# Editing a minibinder against a phage DprA-like protein

The target is DprA-like DNA processing chain A from an unclassified Caudoviricetes virus, and the sequence used here may be just one domain of it. Its binding site spans short stretches of helix and several loops, with arginines, tryptophans and prolines on display. The binder is a helical miniprotein of 67 residues.

Target sequence: MTAQLAETPVGFDLNQPFYRVIVTGSRDWLEAPSVWRPLDALLQHYGRIAVVHGLCPDGADAHAETWLQRNAGPRVRPGRFPADWPRYKGRAGFIRNGVMVRSGADLVLAFANPCSRRRPWCPPGKHPSHGTADCVAQAREAGIPIKFSPEGMSW

Starting binder: MKKLTESEIMDELDEIADKVIELALENGLSKELVKELYDEILDEFDYKPPDSKIYLEKARKFIKKNR

Modelled complex:
């Protein structure tokens, strides 16, 4: 099991856990630098970070993945949580959000655009896209602090 | 069989949901029943290769049963 070669790397202060951040956001979030800047700042401040995302091929997840690949090394740990569409059908994305949140995090960074697909059960007024709103709601229930990007709407 | 990205799967589900919800609302179903229908669609959604006619027919049967 080659994963066992990834036991806590020697040479860092390996008695400290990685600062763990979940990136969540809308599939239409185009502004990649807005995702990269806070990740750079967290890495600089904490020295070792884990970046967790849902591995969606577009939006904030994609930008987080690009950042992970550019910053690969012993100070950066990826947490990739793809959705299992064959198993969970139309609920796969929401279930993936729950698995991500239950894995634990010190912070959620949310990159939320407004919902463009209102449903009869949507709250009145503007709200985040449904996938982002779901991840944020689950993170709030788990007591994880959430910071919304200032380059998006205030939520 | 065509391989869809997660984004394409989500777009397809959203489009099917729009059609199903519109049909149910046009036929006078309550918001609660429309949500119940939507939940059934989520549980049954086959992302490979979806045919919206199948889901519309399921919606018509649900509507008939609940009218």
């Amino acid at each position: 099991m080659t994963a066992q070669l990834a036991e806590t790397p020697v040479g860092f202060d390996l008695n400290q856990p990685f600062y763990r951040v979940i990136v969540t956001g809308s599939r239409d979030w185009l502004e990649a630098p807005s995702v990269w800047r806070p990740l750079d700042a967290l890495l600089q401040h904490y020295g070792r970070i884990a970046v967790v995302h849902g591995l969606c091929p577009d939006g904030a997840d994609a930008h987080a993945e690009t950042w992970l690949q550019r910053n690969a090394g012993p100070r950066v740990r990826p947490g990739r949580f793809p959705a299992d569409w064959p198993r969970y059908k139309g609920r796969a994305g929401f279930i993936r959000n729950g698995v991500m949140v239950r894995s634990g995090a010190d912070l959620v960074l949310a990159f939320a655009n407004p919902c463009s697909r209102r449903r009869p059960w949507c709250p009145p007024g503007k709200h985040p896209s449904h996938g982002t709103a779901d991840c944020v709601a689950q993170a709030r229930e788990a007591g994880i602090p959430i910071k919304f990007s200032p380059e998006g709407m205030s939520w | 069989m065509k391989k869809l990205t997660e984004s394409e799967i989500m777009d397809e589900l959203d489009e099917i949901a729009d059609k199903v919800i519109e049909l149910a609302l046009e036929n006078g179903l309550s918001k609660e029943l429309v949500k119940e229908l939507y939940d059934e669609i989520l549980d049954e959604f086959d992302y490979k290769p979806p045919d919206s006619k199948i889901y519309l027919e399921k919606a018509r049967k649900f509507i008939k049963k609940n009218r």

All structures here are computed, and each change in binding is a prediction model's judgment of the interface, not a measurement.

The binder's first helix runs past the target's Trp85, Arg27, Arg117 and Arg119, while its second meets Pro120, Trp121, Gly90 and Arg91. Each step edits the binder and is compared with the template, the best design so far.

## Step 1: methionine 10 to glutamine, aspartate 14 to glutamate, alanine 17 to glutamate

These three edits to the first helix bring a predicted gain. Gln10 keeps methionine's packing against the target's Arg27 and Trp85 and adds a hydrogen bond to Arg27. Glu14 preserves the salt bridges to Arg27 and Arg117. Glu17 forms a salt bridge with Arg119, which alanine only grazed.

Polar and acidic side chains plausibly suit this row of arginines, though no single edit can take the credit. All three enter the template.

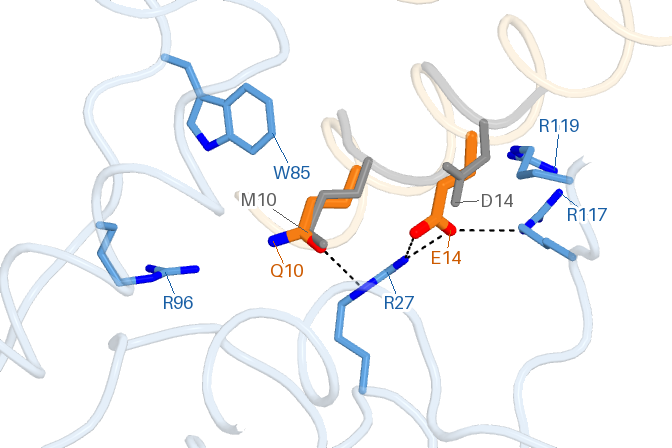
Aspartate 14 to glutamate and methionine 10 to glutamine near the target's Arg27, Trp85 and Arg117, with old side chains gray, new ones orange and target residues blue. Only one of the repeated predictions is pictured each time, with dashes for its possible hydrogen bonds; a bond that most other predictions lack is treated as absent in the text.

## Step 2: glutamate 6 to serine, glutamine 10 to asparagine, aspartate 18 to serine

The result is a large predicted loss. Ser6 hydrogen-bonds to the target's Trp85 but gives up the salt bridge to Arg96, and the shorter Asn10 loses the hydrogen bond to Arg27. Ser18 forfeits salt bridges to both Arg117 and Arg119. Stripping charge from a helix that faces arginines may be the cost, and the template stays as it is.

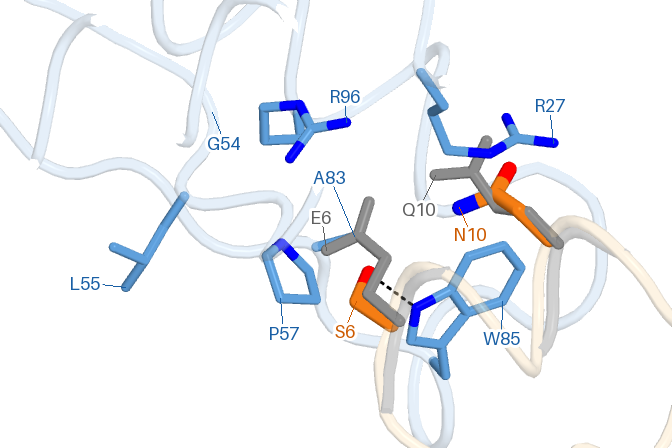
Glutamate 6 to serine and glutamine 10 to asparagine, with the target's Arg27, Trp85 and Arg96.

## Step 3: threonine 5 to asparagine, proline 49 to lysine

This pair of loop edits is expected to help. Asn5, just ahead of the first helix, rests on the target's Pro57, which threonine hardly reached. Nearby, the binder's Ser7 gains a hydrogen bond to Arg27 and packing against Asp58. Position 49 makes no lasting target contact as either residue.

The start of the helix may be better seated, although an indirect effect of Lys49 is also possible. Both edits are carried forward.

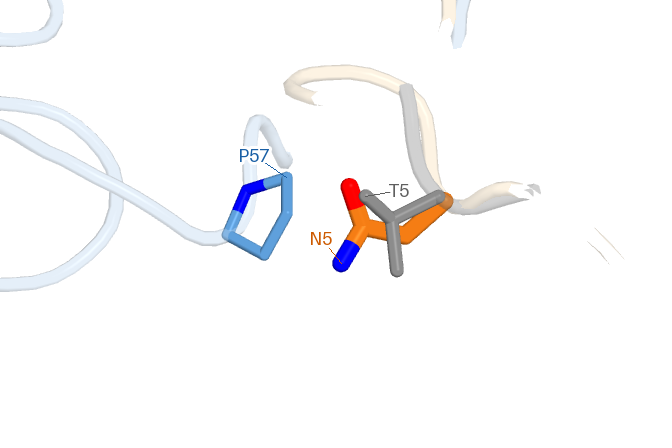
Threonine 5 to asparagine beside the target's Pro57.

## Step 4: glutamine 10 to aspartate, glutamate 14 to tyrosine, aspartate 39 to tryptophan

Together, these are expected to hurt. Asp10 gains salt bridges to the target's Arg27 and Arg117 but leaves Trp85. Tyr14 still lies against Arg117, yet cannot replace glutamate's two salt bridges. On the second helix, Trp39 swaps a salt bridge and hydrogen bond with Arg91 for packing on Arg91 and Phe94. The new contacts apparently fail to repay the old ones, and the edits are dropped.

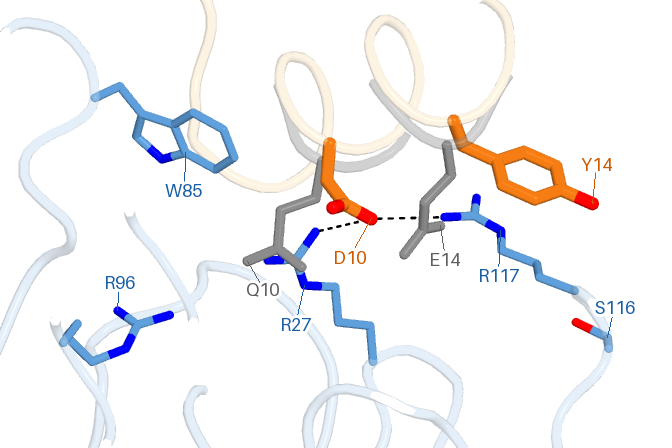
Glutamine 10 to aspartate and glutamate 14 to tyrosine, with the target's Arg27, Trp85 and Arg117.

## Step 5: serine 7 to glutamate, aspartate 11 to glutamate

The model predicts a loss. Glu11 reaches the target's Arg117 as well as Arg27, but Glu7 loses serine's hydrogen bonds to Arg27 and Asp58 and puts its negative charge close to Asp58. The binder's Gln10 also stops hydrogen-bonding to Arg27. Repulsion is a likely contributor: even a basic site has acidic spots.

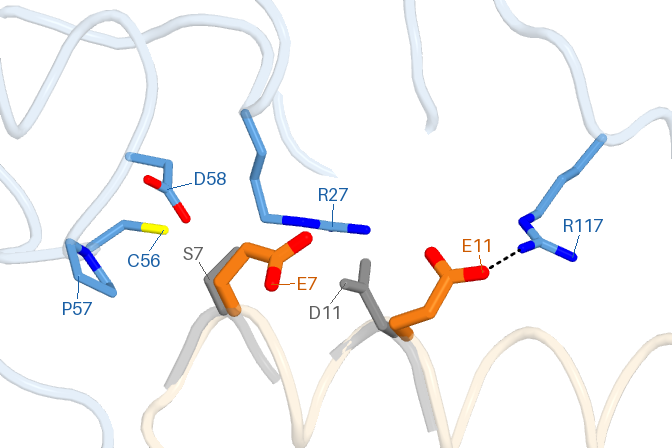
Serine 7 to glutamate and aspartate 11 to glutamate near the target's Arg27, Asp58 and Arg117.

## Step 6: glutamate 6 to methionine, glutamate 14 to tyrosine, phenylalanine 45 to leucine

A large predicted loss follows. Met6 abandons the target's Trp85 and Arg96, and Tyr14 again removes two salt bridges. Leu45, in the loop after the second helix, gains a backbone hydrogen bond with Gly90 but loses phenylalanine's contact with Trp85. The binder's Asn5 and Ser7 also slip off Pro57, so the damage could be spread across several places.

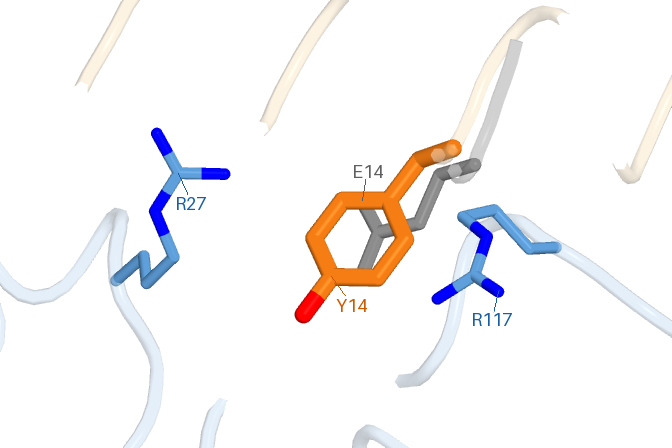
Glutamate 14 to tyrosine beside the target's Arg27 and Arg117.

## Step 7: glutamine 10 to tyrosine, aspartate 39 to tyrosine, tyrosine 47 to phenylalanine

Predicted binding is essentially unchanged. Tyr10 packs against the target's Arg27 and Trp85 without glutamine's hydrogen bond, and Tyr39 leans on Arg91 without a salt bridge. In the loop, Phe47 covers Trp85 and Pro86 as tyrosine did. Aromatic rings can lie along arginine side chains, which may offset the missing polar contacts. With no gain, the template stands.

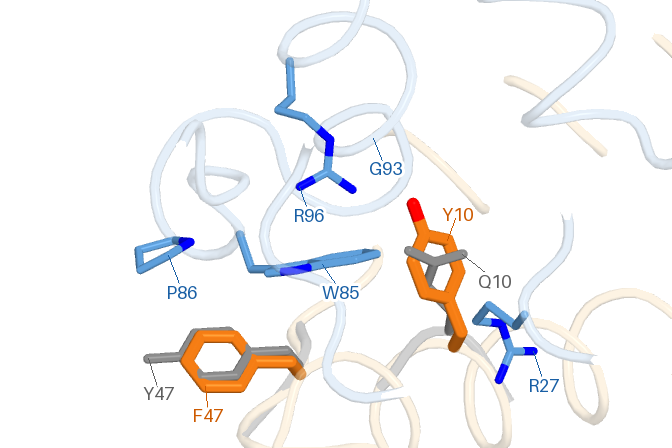
Glutamine 10 to tyrosine and tyrosine 47 to phenylalanine, with the target's Arg27, Trp85 and Pro86.

## Step 8: glutamate 6 to aspartate, glutamine 10 to glutamate

These edits make little predicted difference. Asp6 exchanges packing on the target's Trp85 and the Arg96 salt bridge for a hydrogen bond to Trp85. Glu10 keeps its packing on Arg27 and Trp85 but loses the hydrogen bond. Neither of the lost polar links seems essential.

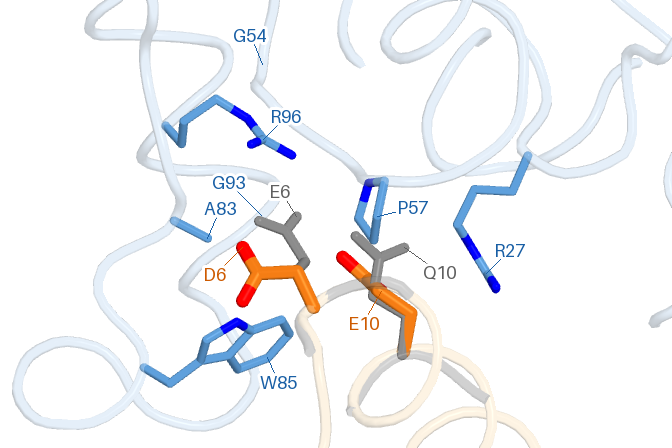
Glutamate 6 to aspartate and glutamine 10 to glutamate, with the target's Arg27, Trp85 and Arg96.

## Step 9: glutamate 6 to serine, glutamate 14 to aspartate, aspartate 39 to glutamate

The prediction holds level. Asp14 retains the salt bridges to the target's Arg27 and Arg117, and Glu39 retains the one to Arg91, so acids of either length appear to serve. Ser6 again trades Arg96 for a hydrogen bond to Trp85. Its being tolerated here points toward Ser18 or Asn10 as the trouble in step 2.

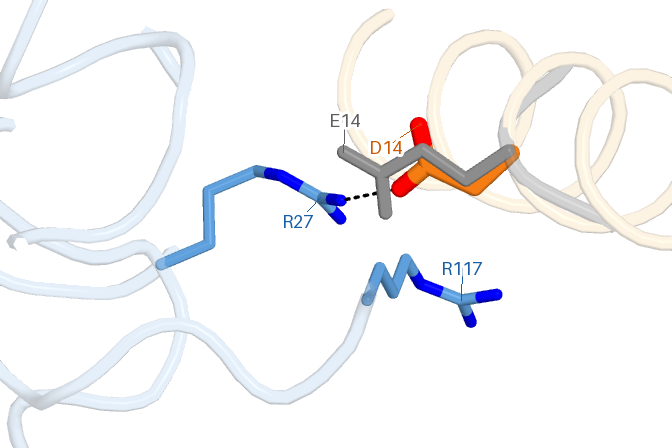
Glutamate 14 to aspartate with the target's Arg27 and Arg117.

## Step 10: glutamate 15 to alanine, valine 34 to alanine, tyrosine 47 to phenylalanine

This combination is expected neither to help nor to hurt. Glu15 on the first helix only brushes the target's Arg117, and Val34 on the second only brushes Pro120 and Trp121, so alanine removes little. Phe47 again sits on Trp85 and Pro86, suggesting that tyrosine's hydroxyl is dispensable.

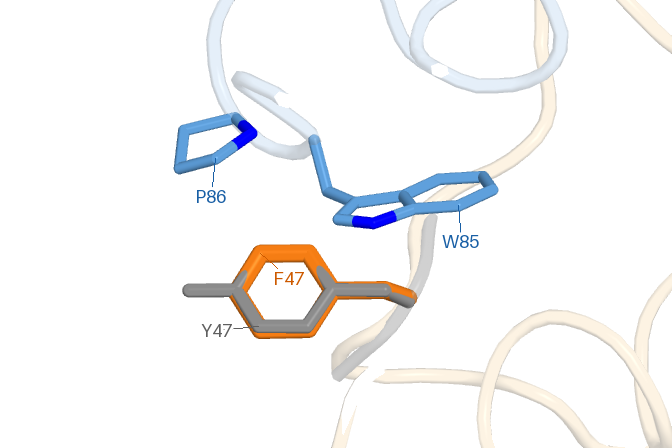
Tyrosine 47 to phenylalanine against the target's Trp85 and Pro86.

## Step 11: glutamine 10 to leucine, glutamate 15 to aspartate, glutamate 17 to histidine

Modelled binding stays about the same. Leu10 keeps the packing on the target's Arg27 and Trp85, minus the hydrogen bond. His17 loses the salt bridge to Arg119, while Asp15 makes a new one to Arg117. These changes may cancel, or each may matter little.

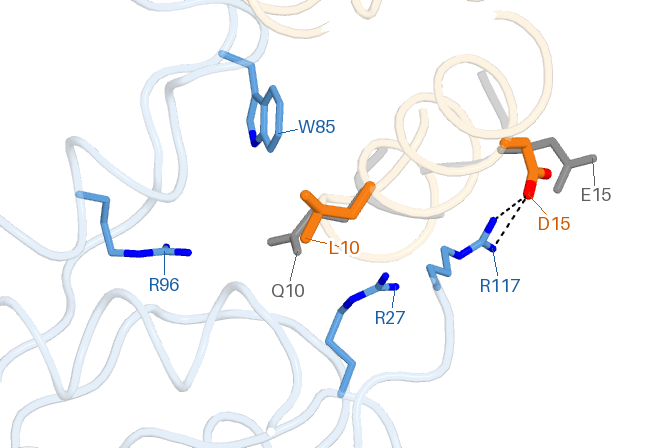
Glutamine 10 to leucine and glutamate 15 to aspartate near the target's Arg27, Trp85 and Arg117.

## Step 12: glutamate 17 to lysine, leucine 42 to serine

Here the predicted loss is large. Lys17 replaces a salt bridge to the target's Arg119 with a like charge, and the binder's Glu14 switches to Arg119, leaving its bridges to Arg27 and Arg117. On the second helix, Ser42 keeps the backbone hydrogen bond with Gly90 but no longer packs against Arg91. Either the reversed charge or the missing leucine bulk could be responsible.

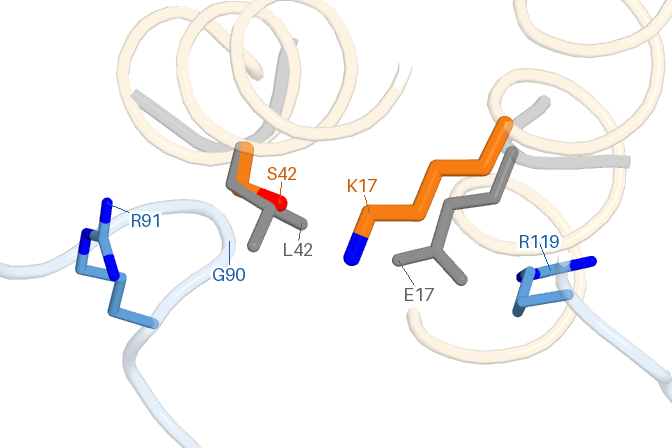
Leucine 42 to serine and glutamate 17 to lysine, with the target's Gly90, Arg91 and Arg119.

## Step 13: glutamate 14 to aspartate, aspartate 39 to phenylalanine, phenylalanine 45 to isoleucine

This set is expected to hurt badly. Asp14 keeps both its salt bridges. Phe39 has only packing with the target's Arg91, and Ile45 loses Trp85 and scarcely reaches Gly90. Since Asp14 and a ring at position 39 have each been tolerated before, suspicion falls on position 45, where a branched side chain may be a poor substitute for a flat ring.

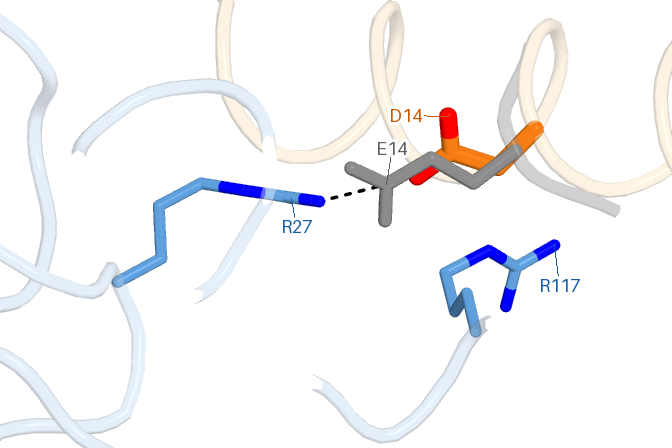
Glutamate 14 to aspartate near the target's Arg27 and Arg117.

## Step 14: serine 7 to glutamate, aspartate 39 to asparagine

The outcome is a predicted loss. Glu7 forms a salt bridge with the target's Arg27 this time, but still sits close to Asp58 and lacks serine's hydrogen bonds. Asn39 hydrogen-bonds to Arg91 without the salt bridge. Uncharged Tyr39 was tolerated in step 7, making Glu7 the likelier cause.

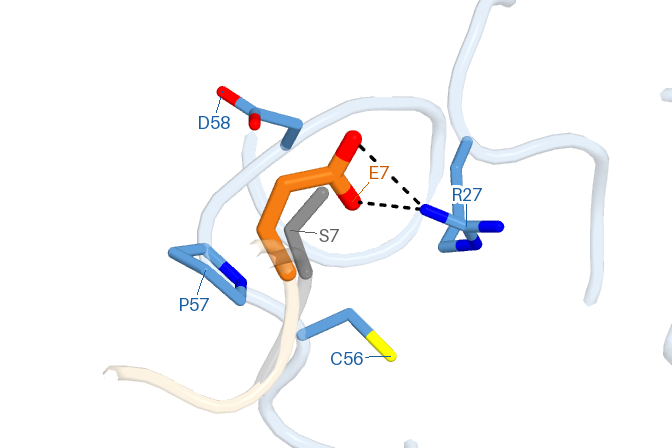
Serine 7 to glutamate beside the target's Arg27, Pro57 and Asp58.

## Step 15: glutamate 14 to aspartate, lysine 19 to leucine, lysine 31 to glutamate

No appreciable change is predicted. Asp14 holds the target's Arg27 and Arg117, although the binder's Gln10 loses its Arg27 hydrogen bond and Trp85 contact. Position 19, on the first helix, has no stable target contact. On the second, Glu31 touches Pro120 just as lysine did, a contact that seems indifferent to charge.

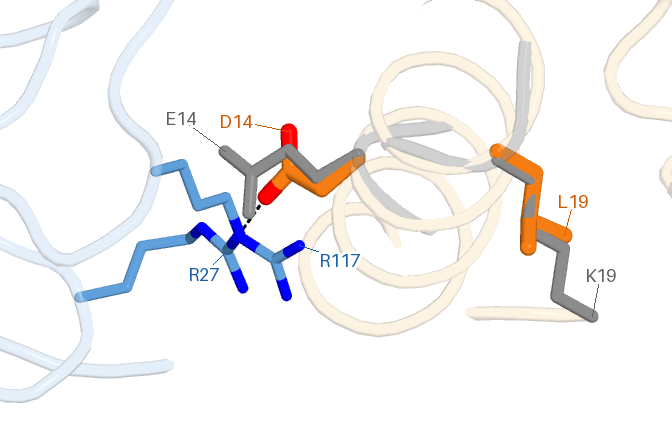
Glutamate 14 to aspartate and lysine 19 to leucine, with the target's Arg27 and Arg117.

## Step 16: leucine 13 to isoleucine, aspartate 43 to arginine

These two are expected to hurt. Ile13, on the first helix, keeps the target's Trp85 but loses Gly90. Arg43, on the second, puts a positive charge against Arg91 where there was a salt bridge. The binder's Asp39 also lets go of Arg91, and Phe45 leaves Trp85. Charge reversal and altered packing are both plausible causes.

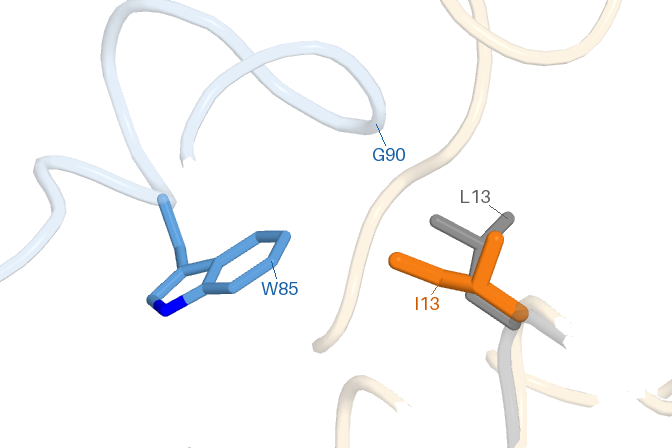
Leucine 13 to isoleucine with the target's Trp85 and Gly90.

## Step 17: serine 7 to glutamate, isoleucine 9 to alanine, glutamine 10 to glutamate

The model predicts a large loss. Glu7 again lies near the target's Asp58 and now loses Arg27 entirely, while the binder's Asn5 comes off Pro57. Ala9 still touches Trp85 but offers less nonpolar surface. Glu10 gains a salt bridge to Arg27 and was tolerated in step 8, so positions 7 and 9 are the more probable sources.

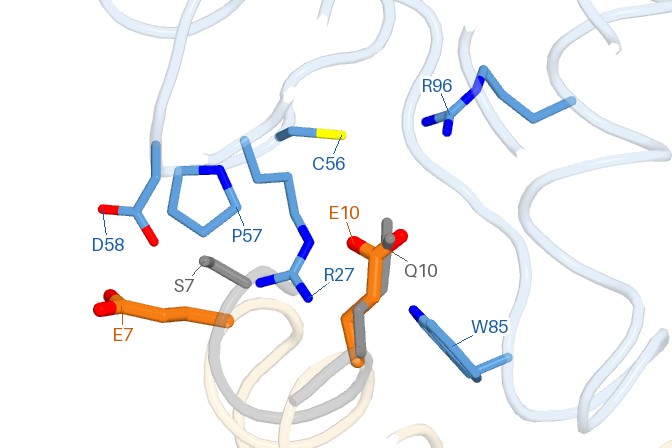
Serine 7 to glutamate and glutamine 10 to glutamate near the target's Arg27, Asp58 and Trp85.

## Step 18: glutamate 6 to leucine, serine 7 to histidine, tyrosine 47 to alanine

Predicted binding falls sharply. Leu6 and His7 both settle on the target's Pro57, giving up Trp85 and Arg96 in one case and the hydrogen bonds to Arg27 and Asp58 in the other. Ala47 has no ring to cover Trp85 and Pro86. All three remove contacts, so the blame cannot be divided.

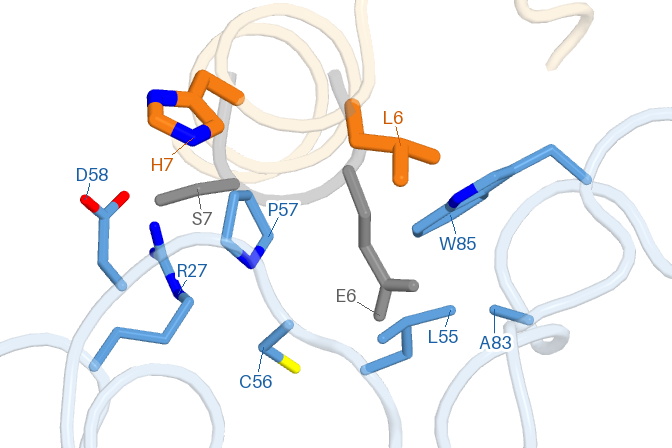
Serine 7 to histidine and glutamate 6 to leucine, with the target's Arg27, Pro57, Asp58 and Trp85.

## Step 19: glutamate 6 to aspartate, glutamate 14 to aspartate

Shortening both acids leaves the prediction about even. Asp6 hydrogen-bonds to the target's Trp85 instead of pairing with Arg96, and Asp14 keeps its bridges to Arg27 and Arg117. The shorter side chains seem adequate but offer no advantage, so the template is retained.

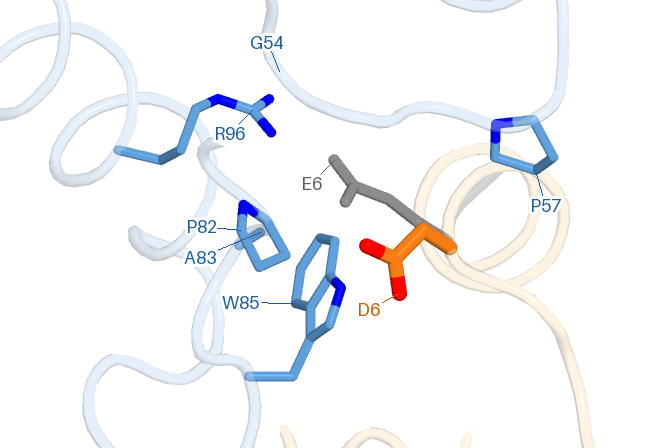
Glutamate 6 to aspartate beside the target's Trp85 and Arg96.

## The resulting design

The best design is the template from step 3, carrying Asn5, Gln10, Glu14, Glu17 and Lys49. It shows a large predicted gain over the starting binder, and the model is confident in its interface.

Final binder: MKKLNESEIQDELEEIEDKVIELALENGLSKELVKELYDEILDEFDYKKPDSKIYLEKARKFIKKNR

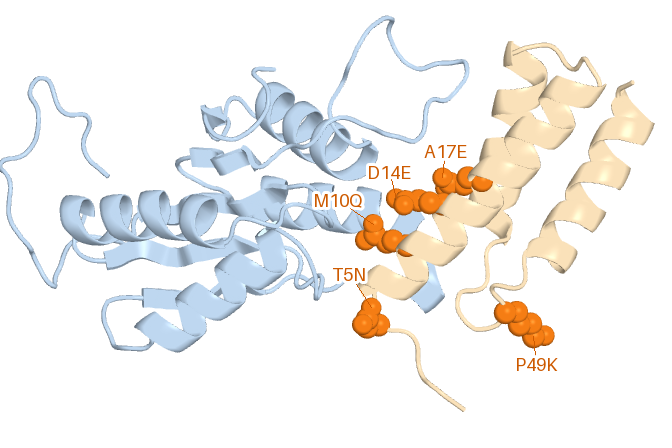
The whole final complex, with the target pale blue, the binder pale orange and the side chains that differ from the start as orange spheres.

## What this target wants from a binder

Because edits always came in groups, the lessons for individual positions are inferences. The predictions favor an acidic first helix, with binder positions 11, 14, 17 and 18 facing the target's Arg27, Arg117 and Arg119. Either acid serves at 14. Position 7 appears to need something small that can hydrogen-bond, like serine, with Asn5 nearby on the target's Pro57. Position 6 accepts glutamate, aspartate or serine, and position 10 accepts glutamine, glutamate, leucine or tyrosine, all able to pack on Arg27 and Trp85.

The favored designs also surround the target's Trp85, Pro86 and Gly90 with nonpolar side chains: the binder's Ile9, Leu13, Leu42, Phe45 and an aromatic ring at 47. Binder Asp39 and Asp43 pair with the target's Arg91, though glutamate or tyrosine can stand in at 39. Binder Ile21, Leu25 and Tyr38 cover the target's Pro120 and Trp121, but were never varied.

The predictions argue against glutamate at 7 beside the target's Asp58, positive charges at 17 or 43, and losing the acid at 14 or 18. They also disfavor designs with a nonpolar residue at 6, a smaller side chain at 9 or 42, or no ring at 45 or 47.